Interviewer: What is the target, and where does the binder sit?

Designer: It is the gliding motility lipoprotein GldD from Bacteroidota, possibly one domain of it. A 94-residue minibinder sits along a target strand and against neighbouring helices and loops. All structures and outcomes here are computed predictions, with no laboratory measurement behind them.

Interviewer: The target sequence is: MNKKNFQYIFLIFICLLVSCAENYSPKPLGYFRIDLSEKTYNIFKSNCSFRFLRASDTKIIQDKNDCWYNIHYPFHNATIHLTYKTINNNLGNIIEESHKLAYDHSVKSNGIIEKEYRNDEDRVYGILYDIHGNSASNLQFFVTDSSNHFLRGSLYFNTTPNSDSLQPIKQHIKDDLQILIESLNWI

The starting binder is: EKMYKVRIIRSDGSVLILQLTEDEVAELIYSMKEYAPDLSIKELAEMLGMSEEEVEKYLRKFESKGIPNSKAIFALLKGGKKEVYSIKVEPDEN

Here is the predicted structure of the unmutated complex.
């Protein structure tokens, strides 16, 4: 064996010995390290009036409706449904409807934390709703330019939710949504 | 298609890593020069980890075409009013 291959084998053995020597900690088995590799992002340019950064581990599929998209997390069995509306003198009603949808999901939740986004230079205004507890959708958001475009998103898991076991995955996706909202541009 | 890994450090200490195509890298470099016209080619090359010749090649790619919104890619990186501290470009090895 050359010295380079010996070093790799030696390092692997050291890692295995450390793992085997420790007593098992009583942690839930459903928790995995999500960030096994460096997180990266790609540019998503819609066929419509917006673009943003998407996580590289997602796949975006256009819905049959124009400007509607599904952002799939195949590794986490999760989907963000993006719906789009043009604004026609009804922004207040659309925002109120989006707010109501977030709070209607909270009937069995432990509260909702709102994060406001304001970018006057690029006209990007929105709210991210972080919904705690057992809910059909634990992350929702909207983004608008206040005059023409309204984009709404909701996170759904394809499996029966257990809020404690899904929390690391939800946080991972929440971080990606913050990047999406911060990076959003109207085109 | 050849991809590039682009590492961005922003003023709040966050690190953003993009996977860009060659055309997207060229658009990025063009928009950086539009945003900060006082940066020399040498300074851009040092920031990006590229040769001056390579930076000039990318800038020429868009000179005759123009970019409809010269801030398009750079605006994505700022996330509103965050400052960009550094941008490094490297070929994606895989």
């Amino acid at each position: 064996m050359n010295k380079k291959n010996f070093q790799y084998i030696f390092l692997i053995f050291i890692c295995l010995l450390v793992s085997c020597a420790e007593n098992y900690s009583p942690k839930p088995l459903g928790y995995f390290r999500i960030d096994l590799s460096e997180k990266t992002y790609n540019i998503f340019k819609s066929n419509c009036s917006f673009r943003f950064l998407r996580a590289s581990d997602t796949k975006i599929i256009q819905d049959k409706n124009d400007c509607w998209y599904n952002i799939h997390y195949p590794f986490h069995n999760a989907t963000i449904h993006l719906t789009y509306k043009t604004i026609n003198n009804n922004l207040g009603n659309i925002i109120e409807e989006s707010h109501k949808l977030a709070y209607d999901h909270s009937v069995k939740s432990n509260g909702i934390i709102e994060k406001e986004y304001r970018n006057d230079e690029d006209r990007v205004y929105g709210i991210l709703y972080d919904i705690h507890g057992n809910s059909a959708s634990n992350l929702q958001f909207f983004v608008t330019d206040s005059s023409n475009h309204f984009l709404r998103g909701s996170l759904y898991f394809n499996t029966t939710p257990n809020s404690d076991s899904l929390q690391p995955i939800k946080q991972h996706i929440k971080d990606d949504l913050q990047i999406l909202i911060e990076s959003l541009n109207w085109i | 298609e050849k991809m590039y890994k682009v590492r961005i450090i922003r003023s709040d200490g966050s690190v953003l890593i993009l996977q860009l195509t060659e055309d997207e890298v060229a658009e990025l470099i063009y928009s950086m020069k539009e945003y900060a016209p006082d940066l020399s080619i040498k300074e851009l090359a040092e920031m990006l980890g590229m040769s001056e010749e390579e930076v000039e090649k990318y800038l020429r790619k868009f000179e005759s075409k123009g970019i409809p919104n010269s801030k398009a890619i750079f605006a994505l990186l700022k996330g509103g009013k965050k400052e960009v501290y550094s941008i490094k470009v490297e070929p994606d090895e895989n």

What does A72L+G79K do in the first trial?

Designer: Binder A72, in helix 4, grazes target R51 and N185, while loop residue G79 grazes target E182. The pair is predicted to be neutral, so the start remains the running best. In a shifted pose, L72 rests against target I43, R51, L53 and S183, and K79 forms a salt bridge with E182. Binder L76 loses I43 and K82 loses E182, so the new contacts may merely replace old ones.

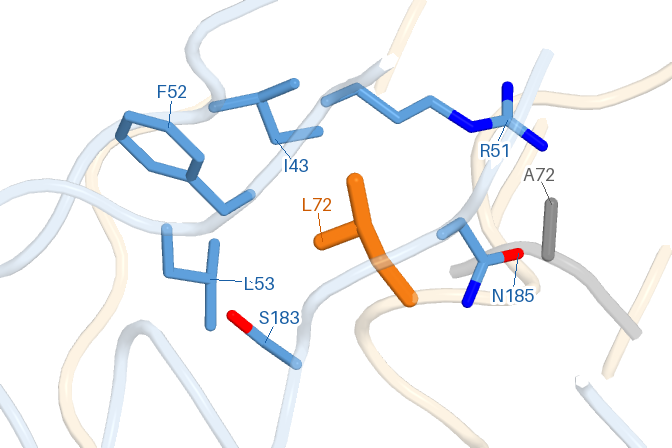
A72L is shown near target I43, R51, L53 and S183, with the old side chain gray, the new one orange and target residues blue. Throughout, dashed lines are the polar contacts of just the one model drawn; a bond that most other predictions lack is treated as absent in the text.

Interviewer: What about L16K?

Designer: Binder L16, in strand 2, lies against target Y41, L53 and I179. The change is predicted to impair binding severely. Lysine keeps only I179, the pose shifts, and binder R10 and K82 lose their salt bridges to target E182. This hydrophobic patch probably accommodates a charge poorly.

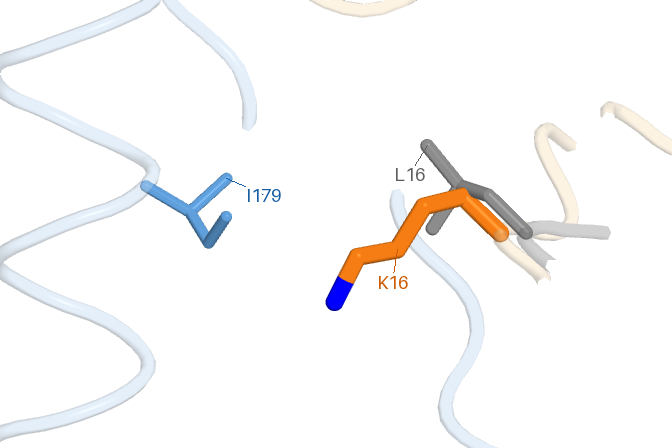
L16K is shown beside target I179.

Interviewer: And R7Y+L18S?

Designer: Binder R7, in strand 1, forms a salt bridge with target E38, and L18, in strand 2, touches target L53. The modelled interaction gets far weaker. The binder has no reliable placement, so new contacts cannot be read. Losing the charge pair, the hydrophobic contact or both could be responsible.

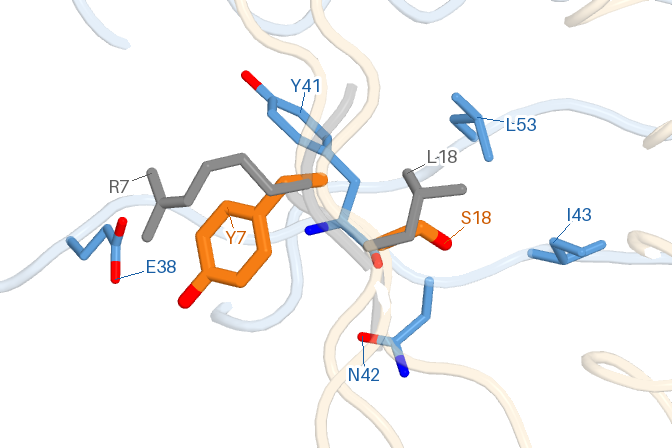
R7Y+L18S is overlaid on the earlier pose near target E38, Y41 and L53.

Interviewer: How does I73N+A75S fare?

Designer: Both sit in binder helix 4, where I73 touches target I43 and A75 brushes target D122 and N185. The pair is predicted to improve binding and becomes the running best. N73 hydrogen-bonds to target R51 and S75 to D122, while binder K81 gains contact with target N119. Small polar groups plausibly suit these charged partners, though neither change can be credited alone.

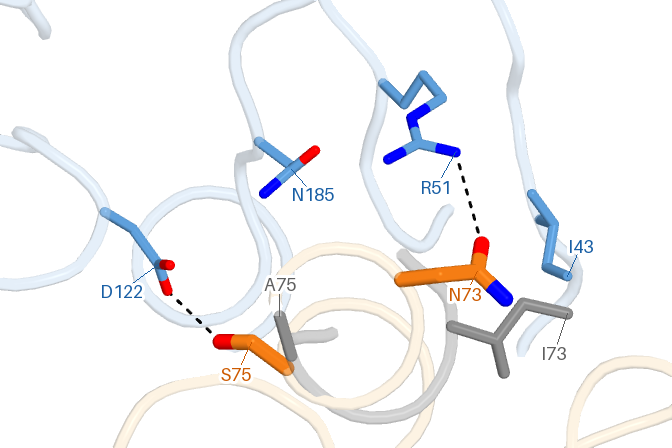
I73N+A75S is shown with target I43, R51, D122 and N185.

Interviewer: With those carried forward, what does G79A do?

Designer: Binder G79 now lightly touches target L53, E182 and S183. Alanine is predicted to be deleterious. It still grazes E182 and S183, while binder L76 trades target R51 for I43. The loop may favor glycine's flexibility, but lysine was tolerated here alongside A72L, so the cause is uncertain.

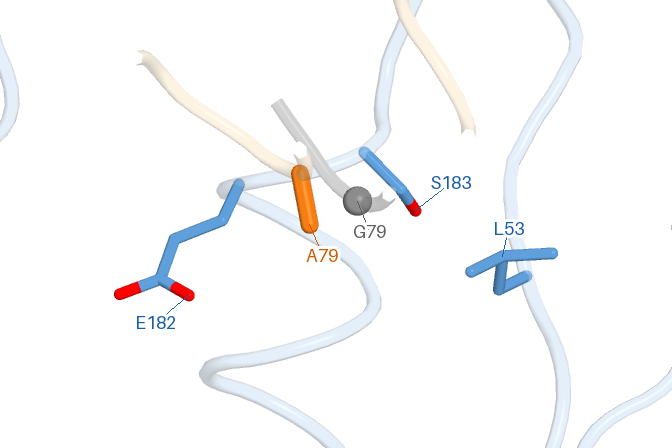
G79A is shown near target L53, E182 and S183.

Interviewer: What happens with L16Y+E24V?

Designer: Binder L16 sits on target Y41, L53 and I179, and E24, in helix 1, leans on target I43. Together the changes are predicted to be strongly deleterious. No trustworthy pose emerges. Given L16K as well, the patch may prefer leucine's size and nonpolar character, although E24V could contribute.

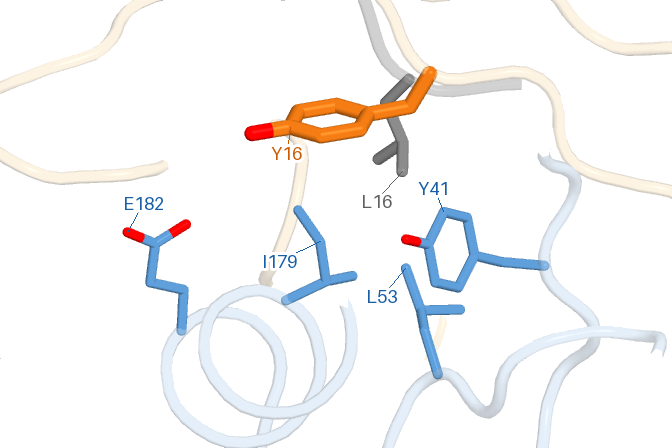
L16Y is overlaid on the earlier pose beside target Y41, L53, I179 and E182.

Interviewer: And K81Y+K82L?

Designer: In the binder's loop, K81 hydrogen-bonds to the backbone of target R118 and touches N119, while K82 pairs with target E182. The modelled interaction gets weaker. In a shifted pose, Y81 keeps the backbone bond and rests on R118, but L82 has no lasting contact. The lost salt bridge may matter, though the two effects cannot be separated.

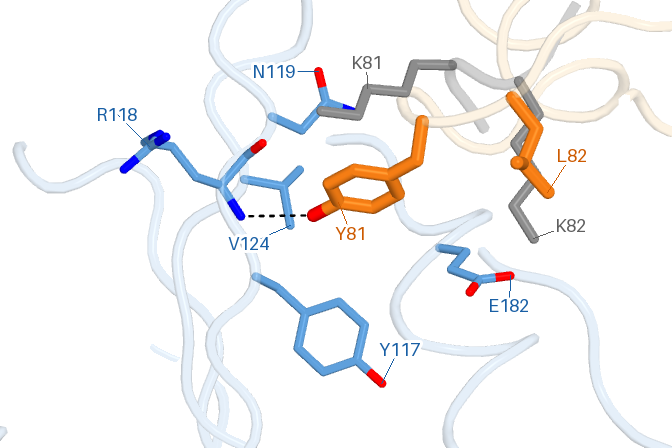
K81Y+K82L is shown with target R118, N119 and E182.

Interviewer: What does L76I do?

Designer: Binder L76, in helix 4, contacts target R51, F52, L53 and S183. Isoleucine is predicted to be beneficial and joins I73N+A75S in the running best. It keeps the first three partners and exchanges S183 for I43 and N185. Binder N69 also gains target I187 and A72 gains N185, while L20 loses I43. Branching nearer the backbone may seat the helix more snugly while preserving hydrophobicity.

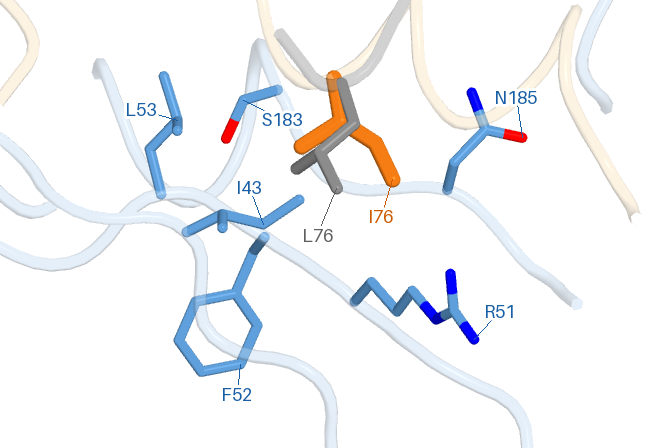
L76I is shown among target I43, R51, F52, L53, S183 and N185.

Interviewer: On that design, how does D38E+K78R fare?

Designer: Neither binder D38, in a loop, nor K78, in helix 4, touches the target consistently. The pair is predicted to impair binding. The replacements find no steady partners either, but the pose shifts, separating binder I76 from target I43 and breaking K81's bond to target R118. Both charges are preserved, so the effect looks indirect.

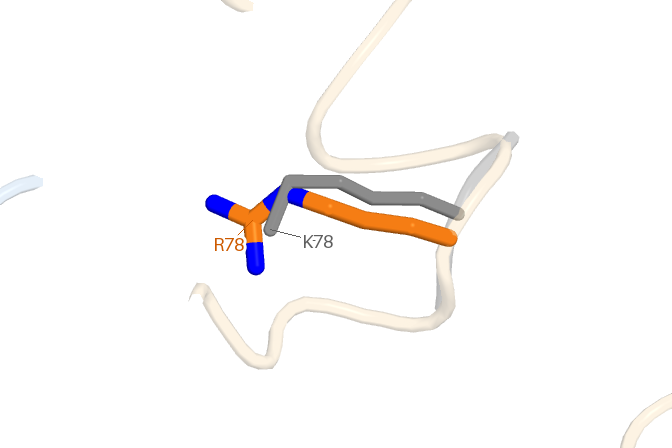
K78R is shown with no target residue close enough to draw.

Interviewer: What about L39A?

Designer: Binder L39 is a loop residue without a lasting target contact. With alanine, the modelled interaction weakens. A39 has no partner either, and the contacts do not explain the result.

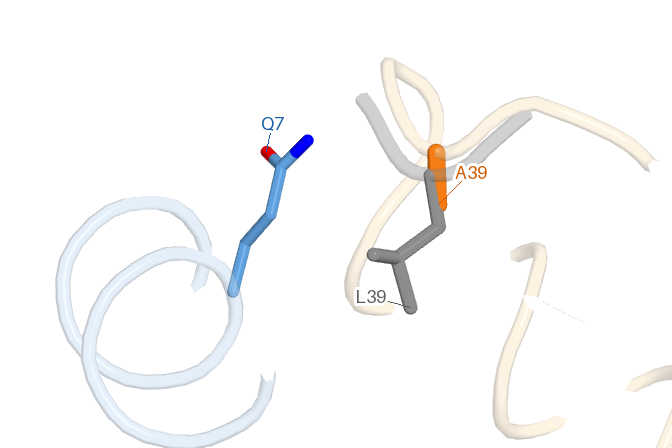
L39A is shown with target Q7.

Interviewer: And K81E?

Designer: Binder K81 still reaches target N119 and the R118 backbone. Reversing its charge is predicted to be deleterious. Glutamate holds neither contact, and binder S75 and I76 both lose target N185, although K78 gains a salt bridge to target E121. A likely reason is that glutamate's side chain cannot donate a hydrogen bond to a backbone carbonyl as lysine's can.

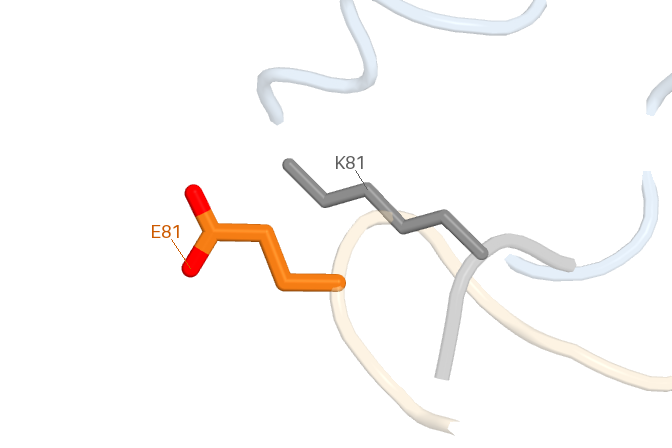
K81E is shown with no target residue near enough to draw.

Interviewer: What happens with K81E+K82R?

Designer: In the running best, K81 holds target R118 and N119, while K82 only grazes target E182. The modelled interaction gets weaker. E81 is disengaged, and R82 forms a salt bridge with E182 as the pose shifts. Binder R10 loses its own bridge to E182, so the new pairing probably adds little.

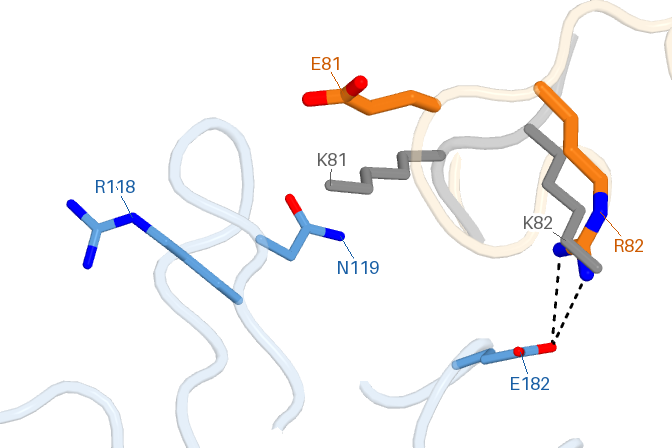
K81E+K82R is shown with target R118, N119 and E182.

Interviewer: How about D38E+K81E?

Designer: Binder D38 has no regular partner, and K81 contacts target R118 and N119. This combination is predicted to impair binding. E38 reaches target K3, but E81 only brushes R118, and binder E24 and I76 lose target I43. The new contact apparently cannot offset the losses.

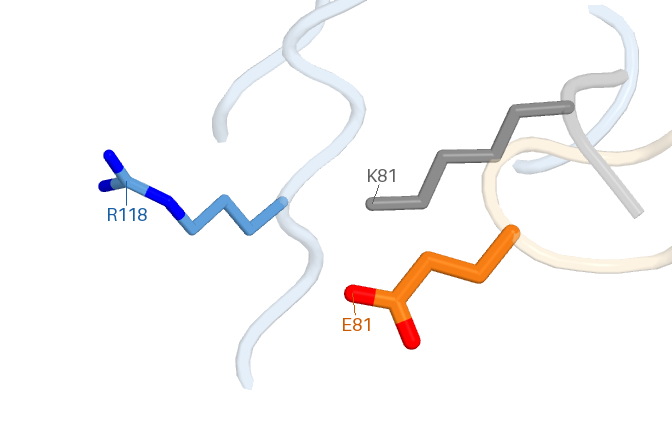
K81E is shown beside target R118.

Interviewer: And K78R+K81E?

Designer: Binder K78 lacks a steady contact, while K81 meets target R118 and N119. The pair is predicted to be deleterious. R78 forms salt bridges with target E121 and D122, but E81 is unengaged, the pose shifts, and binder I76 loses target R51 and N185. Exposed salt bridges compete with water, which may explain why they fail to compensate.

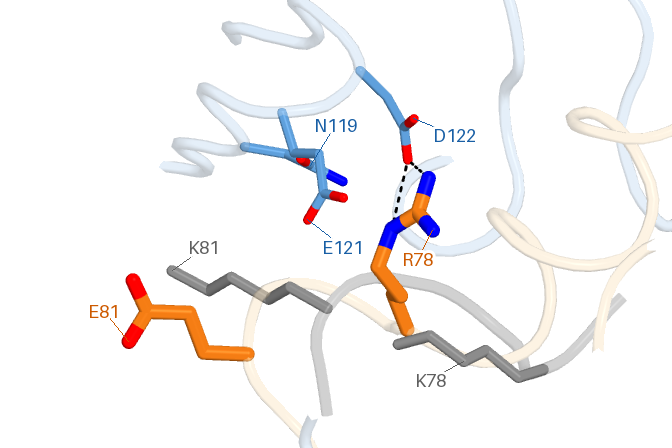
K78R+K81E is shown with target N119, E121 and D122.

Interviewer: What does N69F do?

Designer: Binder N69, in a loop, rests against target I187. The modelled interaction becomes much weaker. Phenylalanine finds no stable contact, and in the shifted pose binder I76 and L77 both lose target I43. The bulky ring may disturb how helix 4 sits.

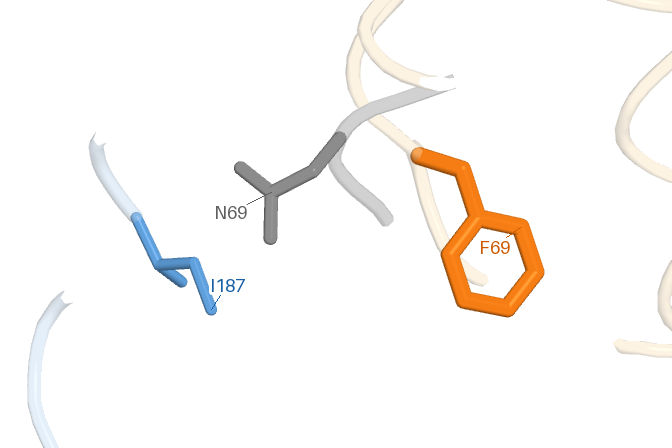
N69F is shown near target I187.

Interviewer: Which design is best overall?

Designer: The one carrying I73N+A75S+L76I, which is predicted to improve binding greatly over the start and has a confidently modelled interface. Its sequence is: EKMYKVRIIRSDGSVLILQLTEDEVAELIYSMKEYAPDLSIKELAEMLGMSEEEVEKYLRKFESKGIPNSKANFSILKGGKKEVYSIKVEPDEN

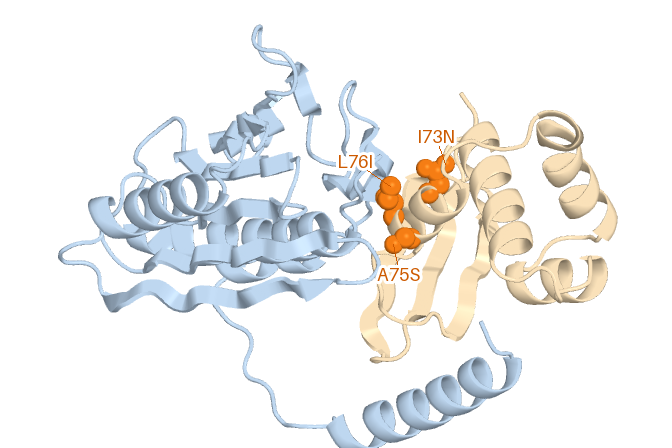
The final complex is shown with the target pale blue, the binder pale orange and the side chains of I73N+A75S+L76I as orange spheres.

Interviewer: So what does this target want from a binder?

Designer: The predictions favor a strand 2 whose I17 and Q19 bond backbone to backbone with target Y41, with leucines at 16 and 18 covering the hydrophobic patch around target L53. Positive side chains flank it, with binder K5 and R7 facing target E38, and R10 facing target E182.

In helix 4, they favor isoleucine at 76 against target I43, F52 and L53, and the small polar pair N73 and S75 bonding to target R51, D122 and N185. In the adjoining binder loops, they favor keeping N69, G79 and a lysine at 81 that reaches the target's R118 backbone.

They disfavor lysine at binder position 16, phenylalanine at 69, glutamate at 81 and alanine at 39 or 79. They also give no advantage to extra salt bridges that come at the cost of existing contacts.